Mutating a minibinder against a Sphingobium decarboxylase-like protein

The target was a carboxymuconolactone decarboxylase-like domain-containing protein from Sphingobium, possibly a single domain of it: MADSRLDAALEVQRAMFPPGFADNAMKNASEFSKPFFVMMAEQLFGEIWTRPGLSRRDRSLITVAMLTVLNRSEELQLHVPGAIANGVTRDEIREVLLQAMGYGGVPYAVAAFKSADEALRKLDAADAAKTA

The starting design was a helical minibinder of 93 residues: SEDDEVYERFEEYMEEAFDALDSGGADARRRIAVAVEDALEVAGKGKNDPRIRELLREFARRAREAYPDDELLLDALAYYFKGDDELLDILYA

Folding the sequences together gives this model.
Amino acid sequence: MADSRLDAALEVQRAMFPPGFADNAMKNASEFSKPFFVMMAEQLFGEIWTRPGLSRRDRSLITVAMLTVLNRSEELQLHVPGAIANGVTRDEIREVLLQAMGYGGVPYAVAAFKSADEALRKLDAADAAKTA
Amino acid sequence: SEDDEVYERFEEYMEEAFDALDSGGADARRRIAVAVEDALEVAGKGKNDPRIRELLREFARRAREAYPDDELLLDALAYYFKGDDELLDILYA
Repeated sequence: MADSRLDAALEVQRAMFPPGFADNAMKNASEFSKPFFVMMAEQLFGEIWTRPGLSRRDRSLITVAMLTVLNRSEELQLHVPGAIANGVTRDEIREVLLQAMGYGGVPYAVAAFKSADEALRKLDAADAAKTA
Repeated sequence: SEDDEVYERFEEYMEEAFDALDSGGADARRRIAVAVEDALEVAGKGKNDPRIRELLREFARRAREAYPDDELLLDALAYYFKGDDELLDILYA
């Protein structure tokens, strides 16, 4: 059912991304962009991310690698913490970025390490604030 | 209405966040982080509401003004406000 696919997408995104992020992105979308955000949520997060053939952990490793070689630092800000939420370790994220350097190029890896550093700093700040 | 109920719950969490911001002290960051997290979760369940936007802008301004050098607090809020360029601009103005 269409509602259950969107619900599945939101459950995946809420598990990976900051509180309210997925819900607010959807409702803040312009009239021009709204159909794309709905389609993306349903097809990417509701259908692809929920397939049993790869774990969410493995999907996160792959996603971080692809975003690195595509020079997508903004999306890495979401997917590096999202990978940690899916059980990837920081050592594994480092290894993925190094792998991407070897096949995608040093400049993309430099940008990805900077983005990952920023994302991890903010995640650590949020975690430290909650436990302090 | 349902929108008013969402806003009222959001406002209650934000009142705690504002109280924590004003009182300071050793546990202020924890109180702020928990309250802001809960507020954003509630807001995500409701429709787009100008009152919610205004209260978040006010909180971001107050946090930036009161604690301009508290990098841990500002970075924690930046994590929660991810994807909201307006709020991030206020925090890092």

The site spanned three stretches of the target: a loop and helix from F17 to N28, a helical patch at Q77, L78 and P81, and the alanine-rich end of the chain from R121 to A132. The binder met it mainly through its second and fourth helices and the loops that follow them. All structures and all effects on binding came from computational prediction, and none was measured. A script chose the mutations, and each variant was compared with the best design so far, the working design.

The first variant, E37F with D75S, was predicted to weaken binding. Binder E37, on helix 2, had formed a salt bridge with target K130, and binder D75, on helix 4, another with target R121. The phenylalanine kept only the packing against target P19, while the serine offered R121 a hydrogen bond. Losing two charge pairs was the likely cost, though their shares could not be separated.

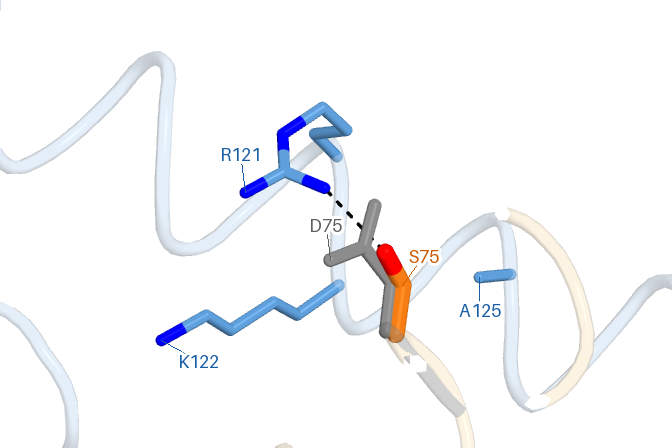
D75S beside target R121, K122 and A125, with the old side chain in gray, the new one in orange and the target's residues in blue. The close-ups each come from a single predicted structure, whose polar contacts are dashed; only those that persist from model to model count as bonds in the text.

With K45Q and Y67R, predicted affinity rose. Neither position, one on helix 2 and the other in a loop, made a lasting contact with the target before or after. The contacts therefore did not explain the gain, and neither mutation could be credited alone. Both entered the working design.

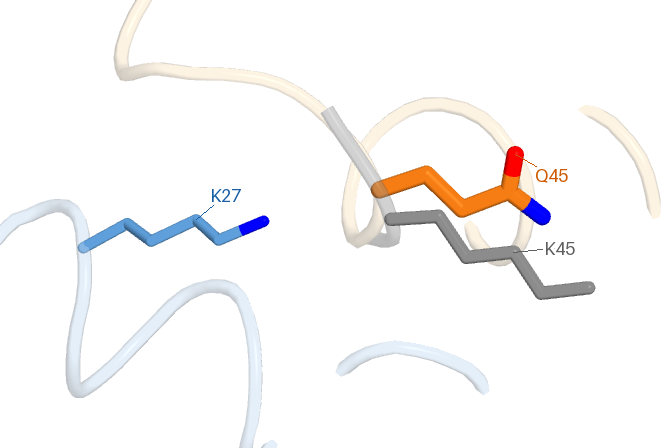
K45Q, shown with target K27.

G44N with A76Y was predicted to be strongly deleterious, and no reliable bound arrangement emerged. Binder G44, on helix 2, had only grazed target D23, N24 and K27, whereas binder A76, on helix 4, had sat against target A125 and A126. Alanine facing alanine lets helices approach closely, so a tyrosine may not have fitted, although the asparagine could also have contributed.

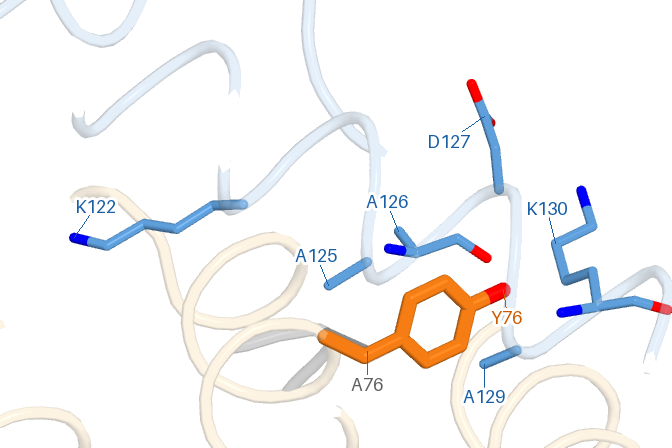
A76Y laid onto the earlier design's pose, near target K122, A125, A126 and A129.

The pair A76V and Y79V was also far inferior by the score, again without a dependable pose. Binder Y79, on helix 4, had reached across target P18, K122, L123 and A126, linking two stretches of the site. Valine is too short to span that surface, yet bulkier than alanine at position 76, so the variant may have combined a gap with a crowded spot.

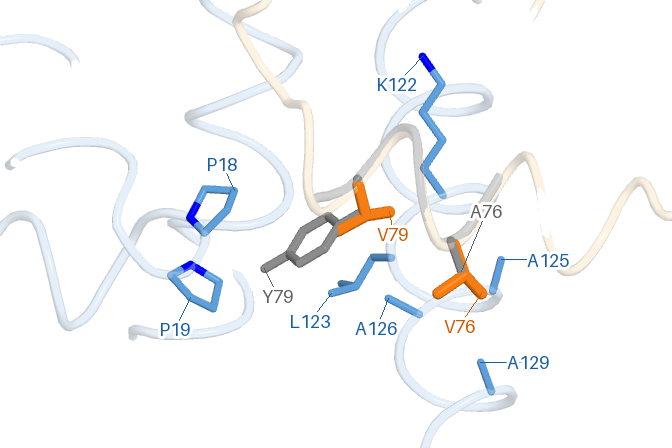
Y79V and A76V superimposed on the earlier design's pose, with target P18, K122, L123, A125 and A126.

A33G was predicted to weaken binding greatly. Binder A33, on helix 2, had rested its methyl group on target A129, which the glycine hardly reached. Binder R29 and L72 also lost their packing on A129, though R30 gained some. That methyl group apparently helped organize the cluster around A129, and glycine may also have loosened the helix.

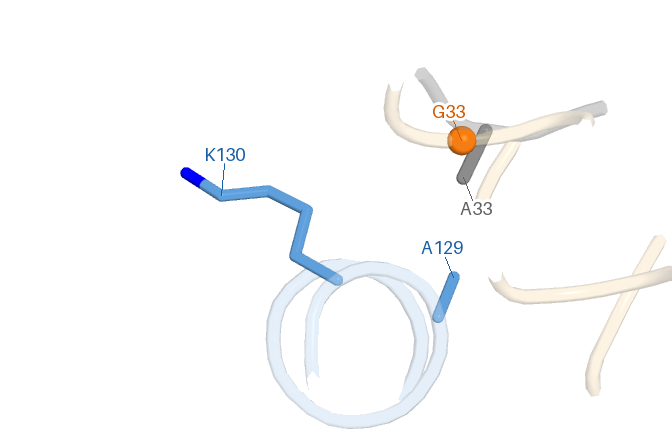
A33G opposite target A129 and K130.

Predicted affinity fell with G44Q and D85E. The glutamine packed against target G20, and binder L40 and N48 picked up contacts with target P19 and K27, respectively. On helix 5, the glutamate remained close to the like charge of target E74, as the aspartate had been. The added contacts brought no net benefit, and the cause of the decline was unclear.

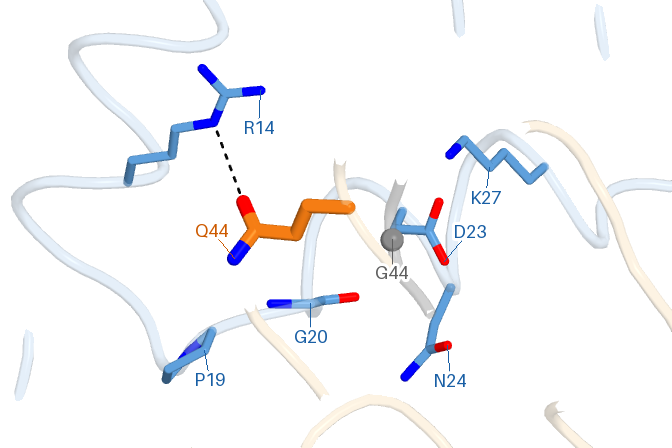
G44Q among target P19, G20, D23, N24 and K27.

R30I was predicted to be highly deleterious and left no trustworthy model of the complex. Binder R30, on helix 2, had packed against target K130 and made a backbone-to-backbone hydrogen bond with target A129. Isoleucine has the same backbone groups, but its branching close to the main chain may have hindered that approach.

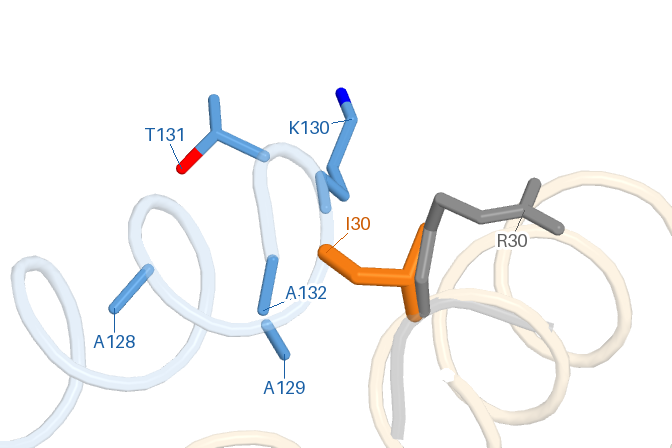
R30I placed on the earlier design's pose, next to target A129, K130 and A132.

D75G brought a steep fall in predicted affinity. The aspartate had packed against target R121 and K122 and paired with the charge of R121, while the glycine merely brushed target K122 and A125. This mutation came alone, so position 75 itself mattered, probably through its charge and packing and perhaps through helix stability.

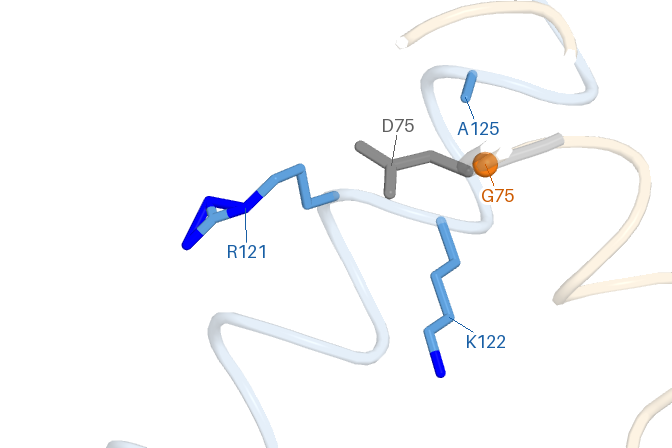
D75G facing target R121, K122 and A125.

E37W with L72F was predicted to weaken binding severely. The tryptophan lay against target P19 and K130 but could form no salt bridge. On helix 4, the phenylalanine kept the leucine's contacts with target A125 and A129 and added A128. Meanwhile, binder R29 lost its packing on A129, R30 its backbone hydrogen bond, and Y80 its contact with target P19. Despite small gains elsewhere, the two large rings seemed to have displaced useful neighbors.

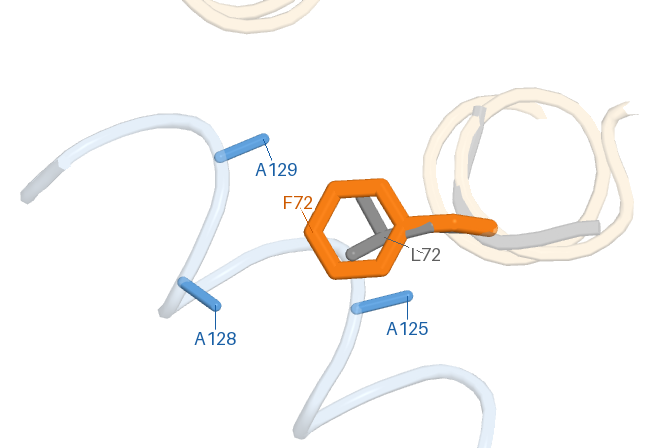
L72F with target A125, A128 and A129.

The variant G46N was inferior by the score. Binder G46, in the loop after helix 2, had hydrogen-bonded through its backbone to target K27, and the asparagine held no stable contact. Glycine permits backbone shapes that most residues find costly, which may have suited this loop. New packing of binder L40 on target P19 did not compensate.

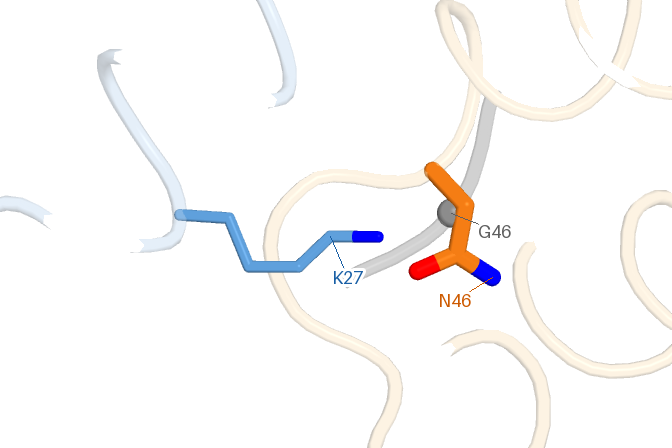
G46N near target K27.

E37Y, on its own, was predicted to be deleterious. The tyrosine preserved the packing on target P19 but gave up the salt bridge with target K130. Binder A33, L40 and N48 all gained contacts, and still the variant ranked lower. This supported the inference from the phenylalanine and tryptophan variants, that a negative charge here was worth more than an aromatic surface.

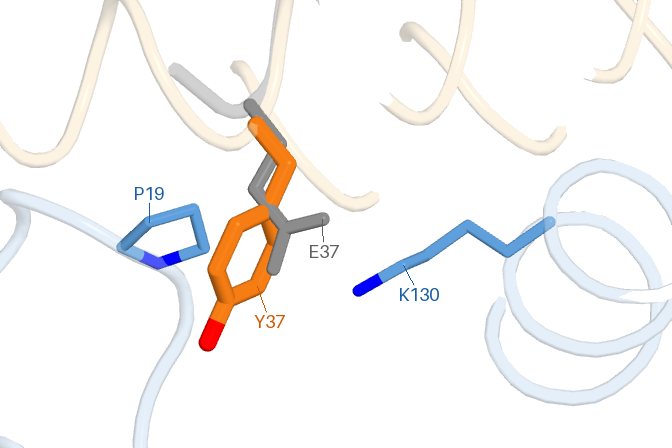
E37Y with target P19 and K130.

Predicted affinity also declined with R29S. Binder R29, on helix 2, had packed against target A129, a reminder that arginine has a long hydrocarbon stem as well as a charge. Serine scarcely reached that far. As with A33G, binder L72 lost its contact with A129 while R30 gained one, suggesting that the cluster had shifted.

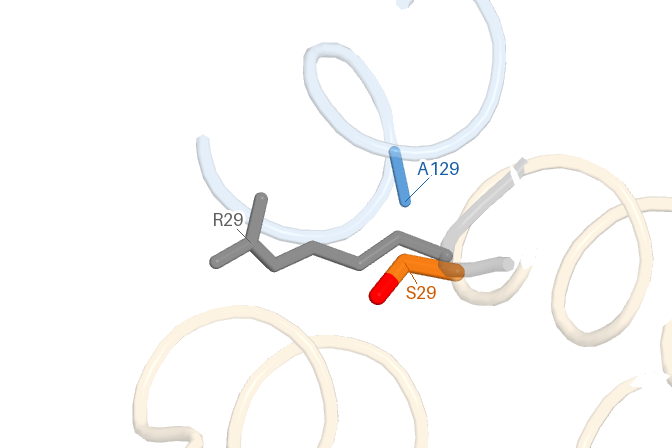
R29S beside target A129.

D75E with A76K was far inferior by the score, and no credible pose was found. Glutamate retained the charge that had paired with target R121, though on a longer arm. Lysine put a long, charged chain where alanine had fitted against target A125 and A126. Crowding at 76 would agree with the tyrosine and valine variants, but that position was never changed alone.

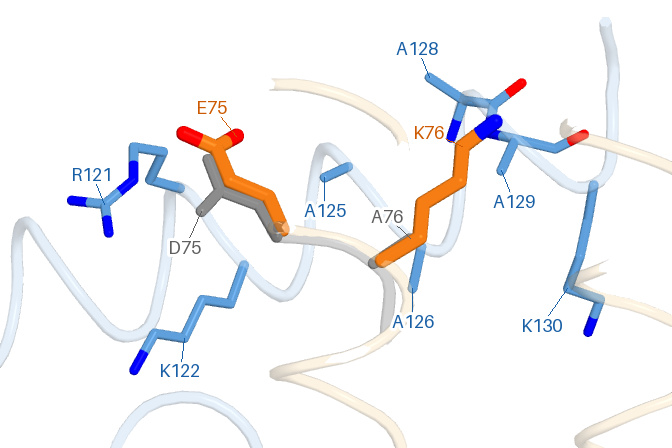
D75E and A76K overlaid on the earlier design's pose, with target R121, K122, A125 and A126.

K82I was predicted to strengthen binding. Binder K82, in the loop after helix 4, had packed against target P18, Q77 and L78, and isoleucine touched the same residues. This largely nonpolar patch plausibly preferred a hydrophobic side chain to a charged one. Binder Y79 also gained packing on target P81, and L40 a backbone hydrogen bond to target N24, while the G46 bond to target K27 was lost. K82I joined the working design.

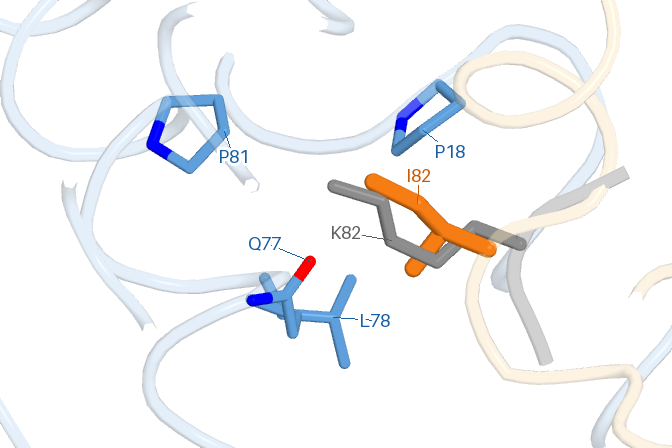
K82I with target P18, Q77, L78 and P81.

For N48Y with D75W, predicted affinity dropped sharply, and the binder could not be placed with confidence. Binder N48, in the loop after helix 2, was by then only skimming target K27 and N28, while D75 still held its salt bridge with target R121. Replacing that aspartate with a bulky, uncharged ring was the likelier cause, in keeping with D75G, but the tyrosine could not be ruled out.

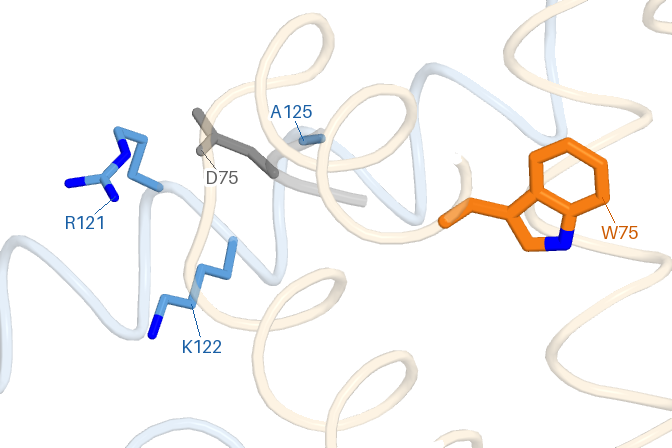
D75W laid onto the earlier design's pose, facing target R121, K122 and A125.

E37Y with G44Y was predicted to weaken binding. Y37 packed on target P19 and K130, once more without the salt bridge. Y44 packed on target G20 and D23, and its backbone bonded to target K27, whereas the glycine's had bonded to N24. Binder L40 lost its own bond to N24, and Y80 its packing on target A126. Since E37Y had already scored lower alone, the effect of G44Y remained uncertain.

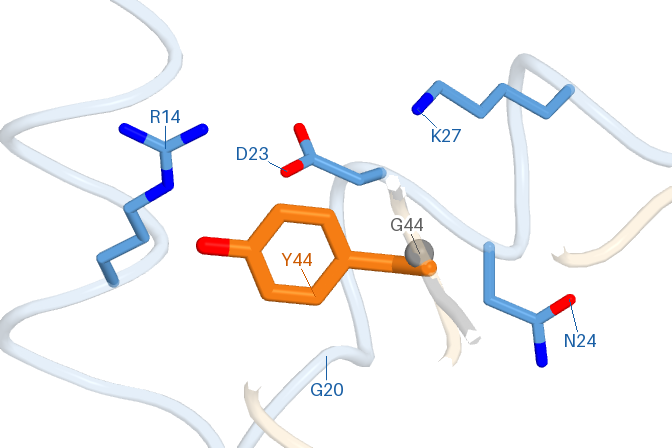
G44Y among target G20, D23, N24 and K27.

R30Q was predicted to be deleterious. The glutamine still packed against target K130 and hydrogen-bonded to its backbone, but the backbone-to-backbone bond with target A129 disappeared. Binder G46 regained its bond to target K27 without offsetting the loss. The unbranched glutamine was tolerated better than isoleucine, yet arginine appeared best at holding this end of the interface in position.

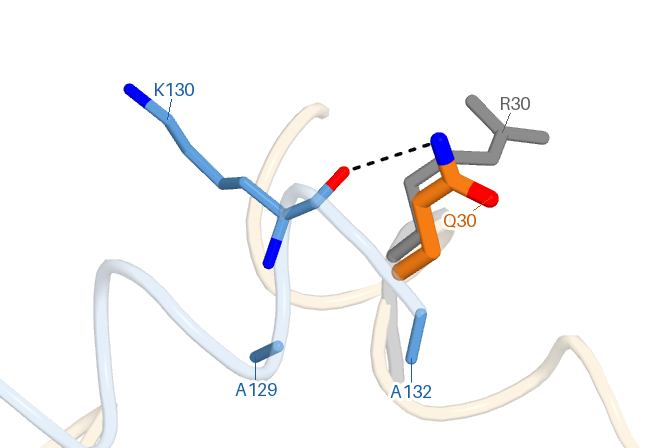
R30Q with target A129, K130 and A132.

E41N was predicted to be essentially neutral. Binder E41, on helix 2, had packed against target P19, and the asparagine did likewise while adding a hydrogen bond to the backbone of target G20. Unlike E37, this glutamate had no salt bridge to lose, which may explain the tolerance. The working design kept E41.

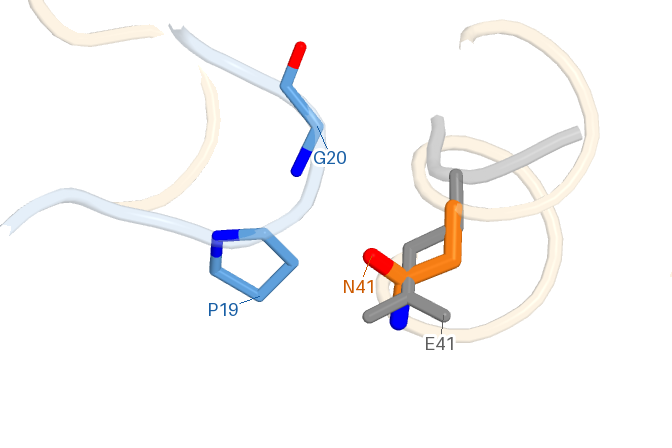
E41N beside target P19 and G20.

The best design overall carried K45Q, Y67R and K82I. It was far superior to the start by the score, and its interface was predicted with confidence.

Its sequence was: SEDDEVYERFEEYMEEAFDALDSGGADARRRIAVAVEDALEVAGQGKNDPRIRELLREFARRAREARPDDELLLDALAYYFIGDDELLDILYA

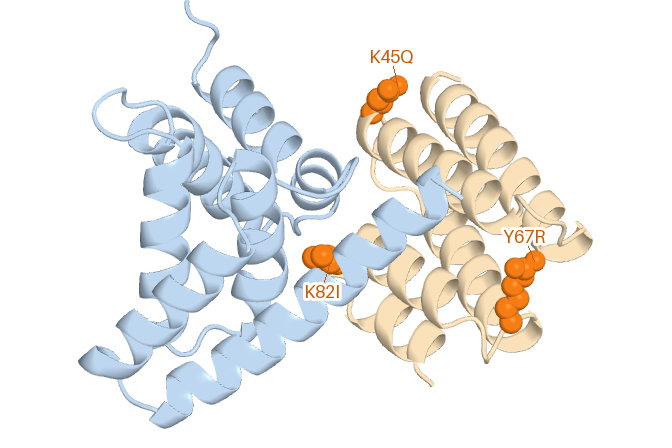
The whole final complex, with the target in pale blue, the binder in pale orange and the side chains that differ from the start as orange spheres.

Taken together, the predictions favored two acidic anchors, binder E37 against target K130 and binder D75 against target R121. Around the target's alanine-rich helix they favored a close fit, with alanine at binder position 33 and arginines at 29 and 30. Leucine at 72 and alanine at 76 completed that fit, although both were only ever changed alongside other residues. The same caveat applied to binder Y79, which together with Y80 linked that helix to target P18 and P19.

Beside target P18, Q77 and L78, the predictions preferred hydrophobic isoleucine to lysine at binder position 82. Near target N24 and K27, where the binder relied on backbone hydrogen bonds, they favored keeping G46 and gave no reason to replace G44. Q45 and R67 were favored as a pair without an evident contact, and position 41 accepted glutamate or asparagine. The changes to avoid, by these predictions, were trading the acidic anchors for aromatic rings, putting glycine at 33 or 75, shortening or branching the arginines at 29 and 30, and probably adding bulk at 76.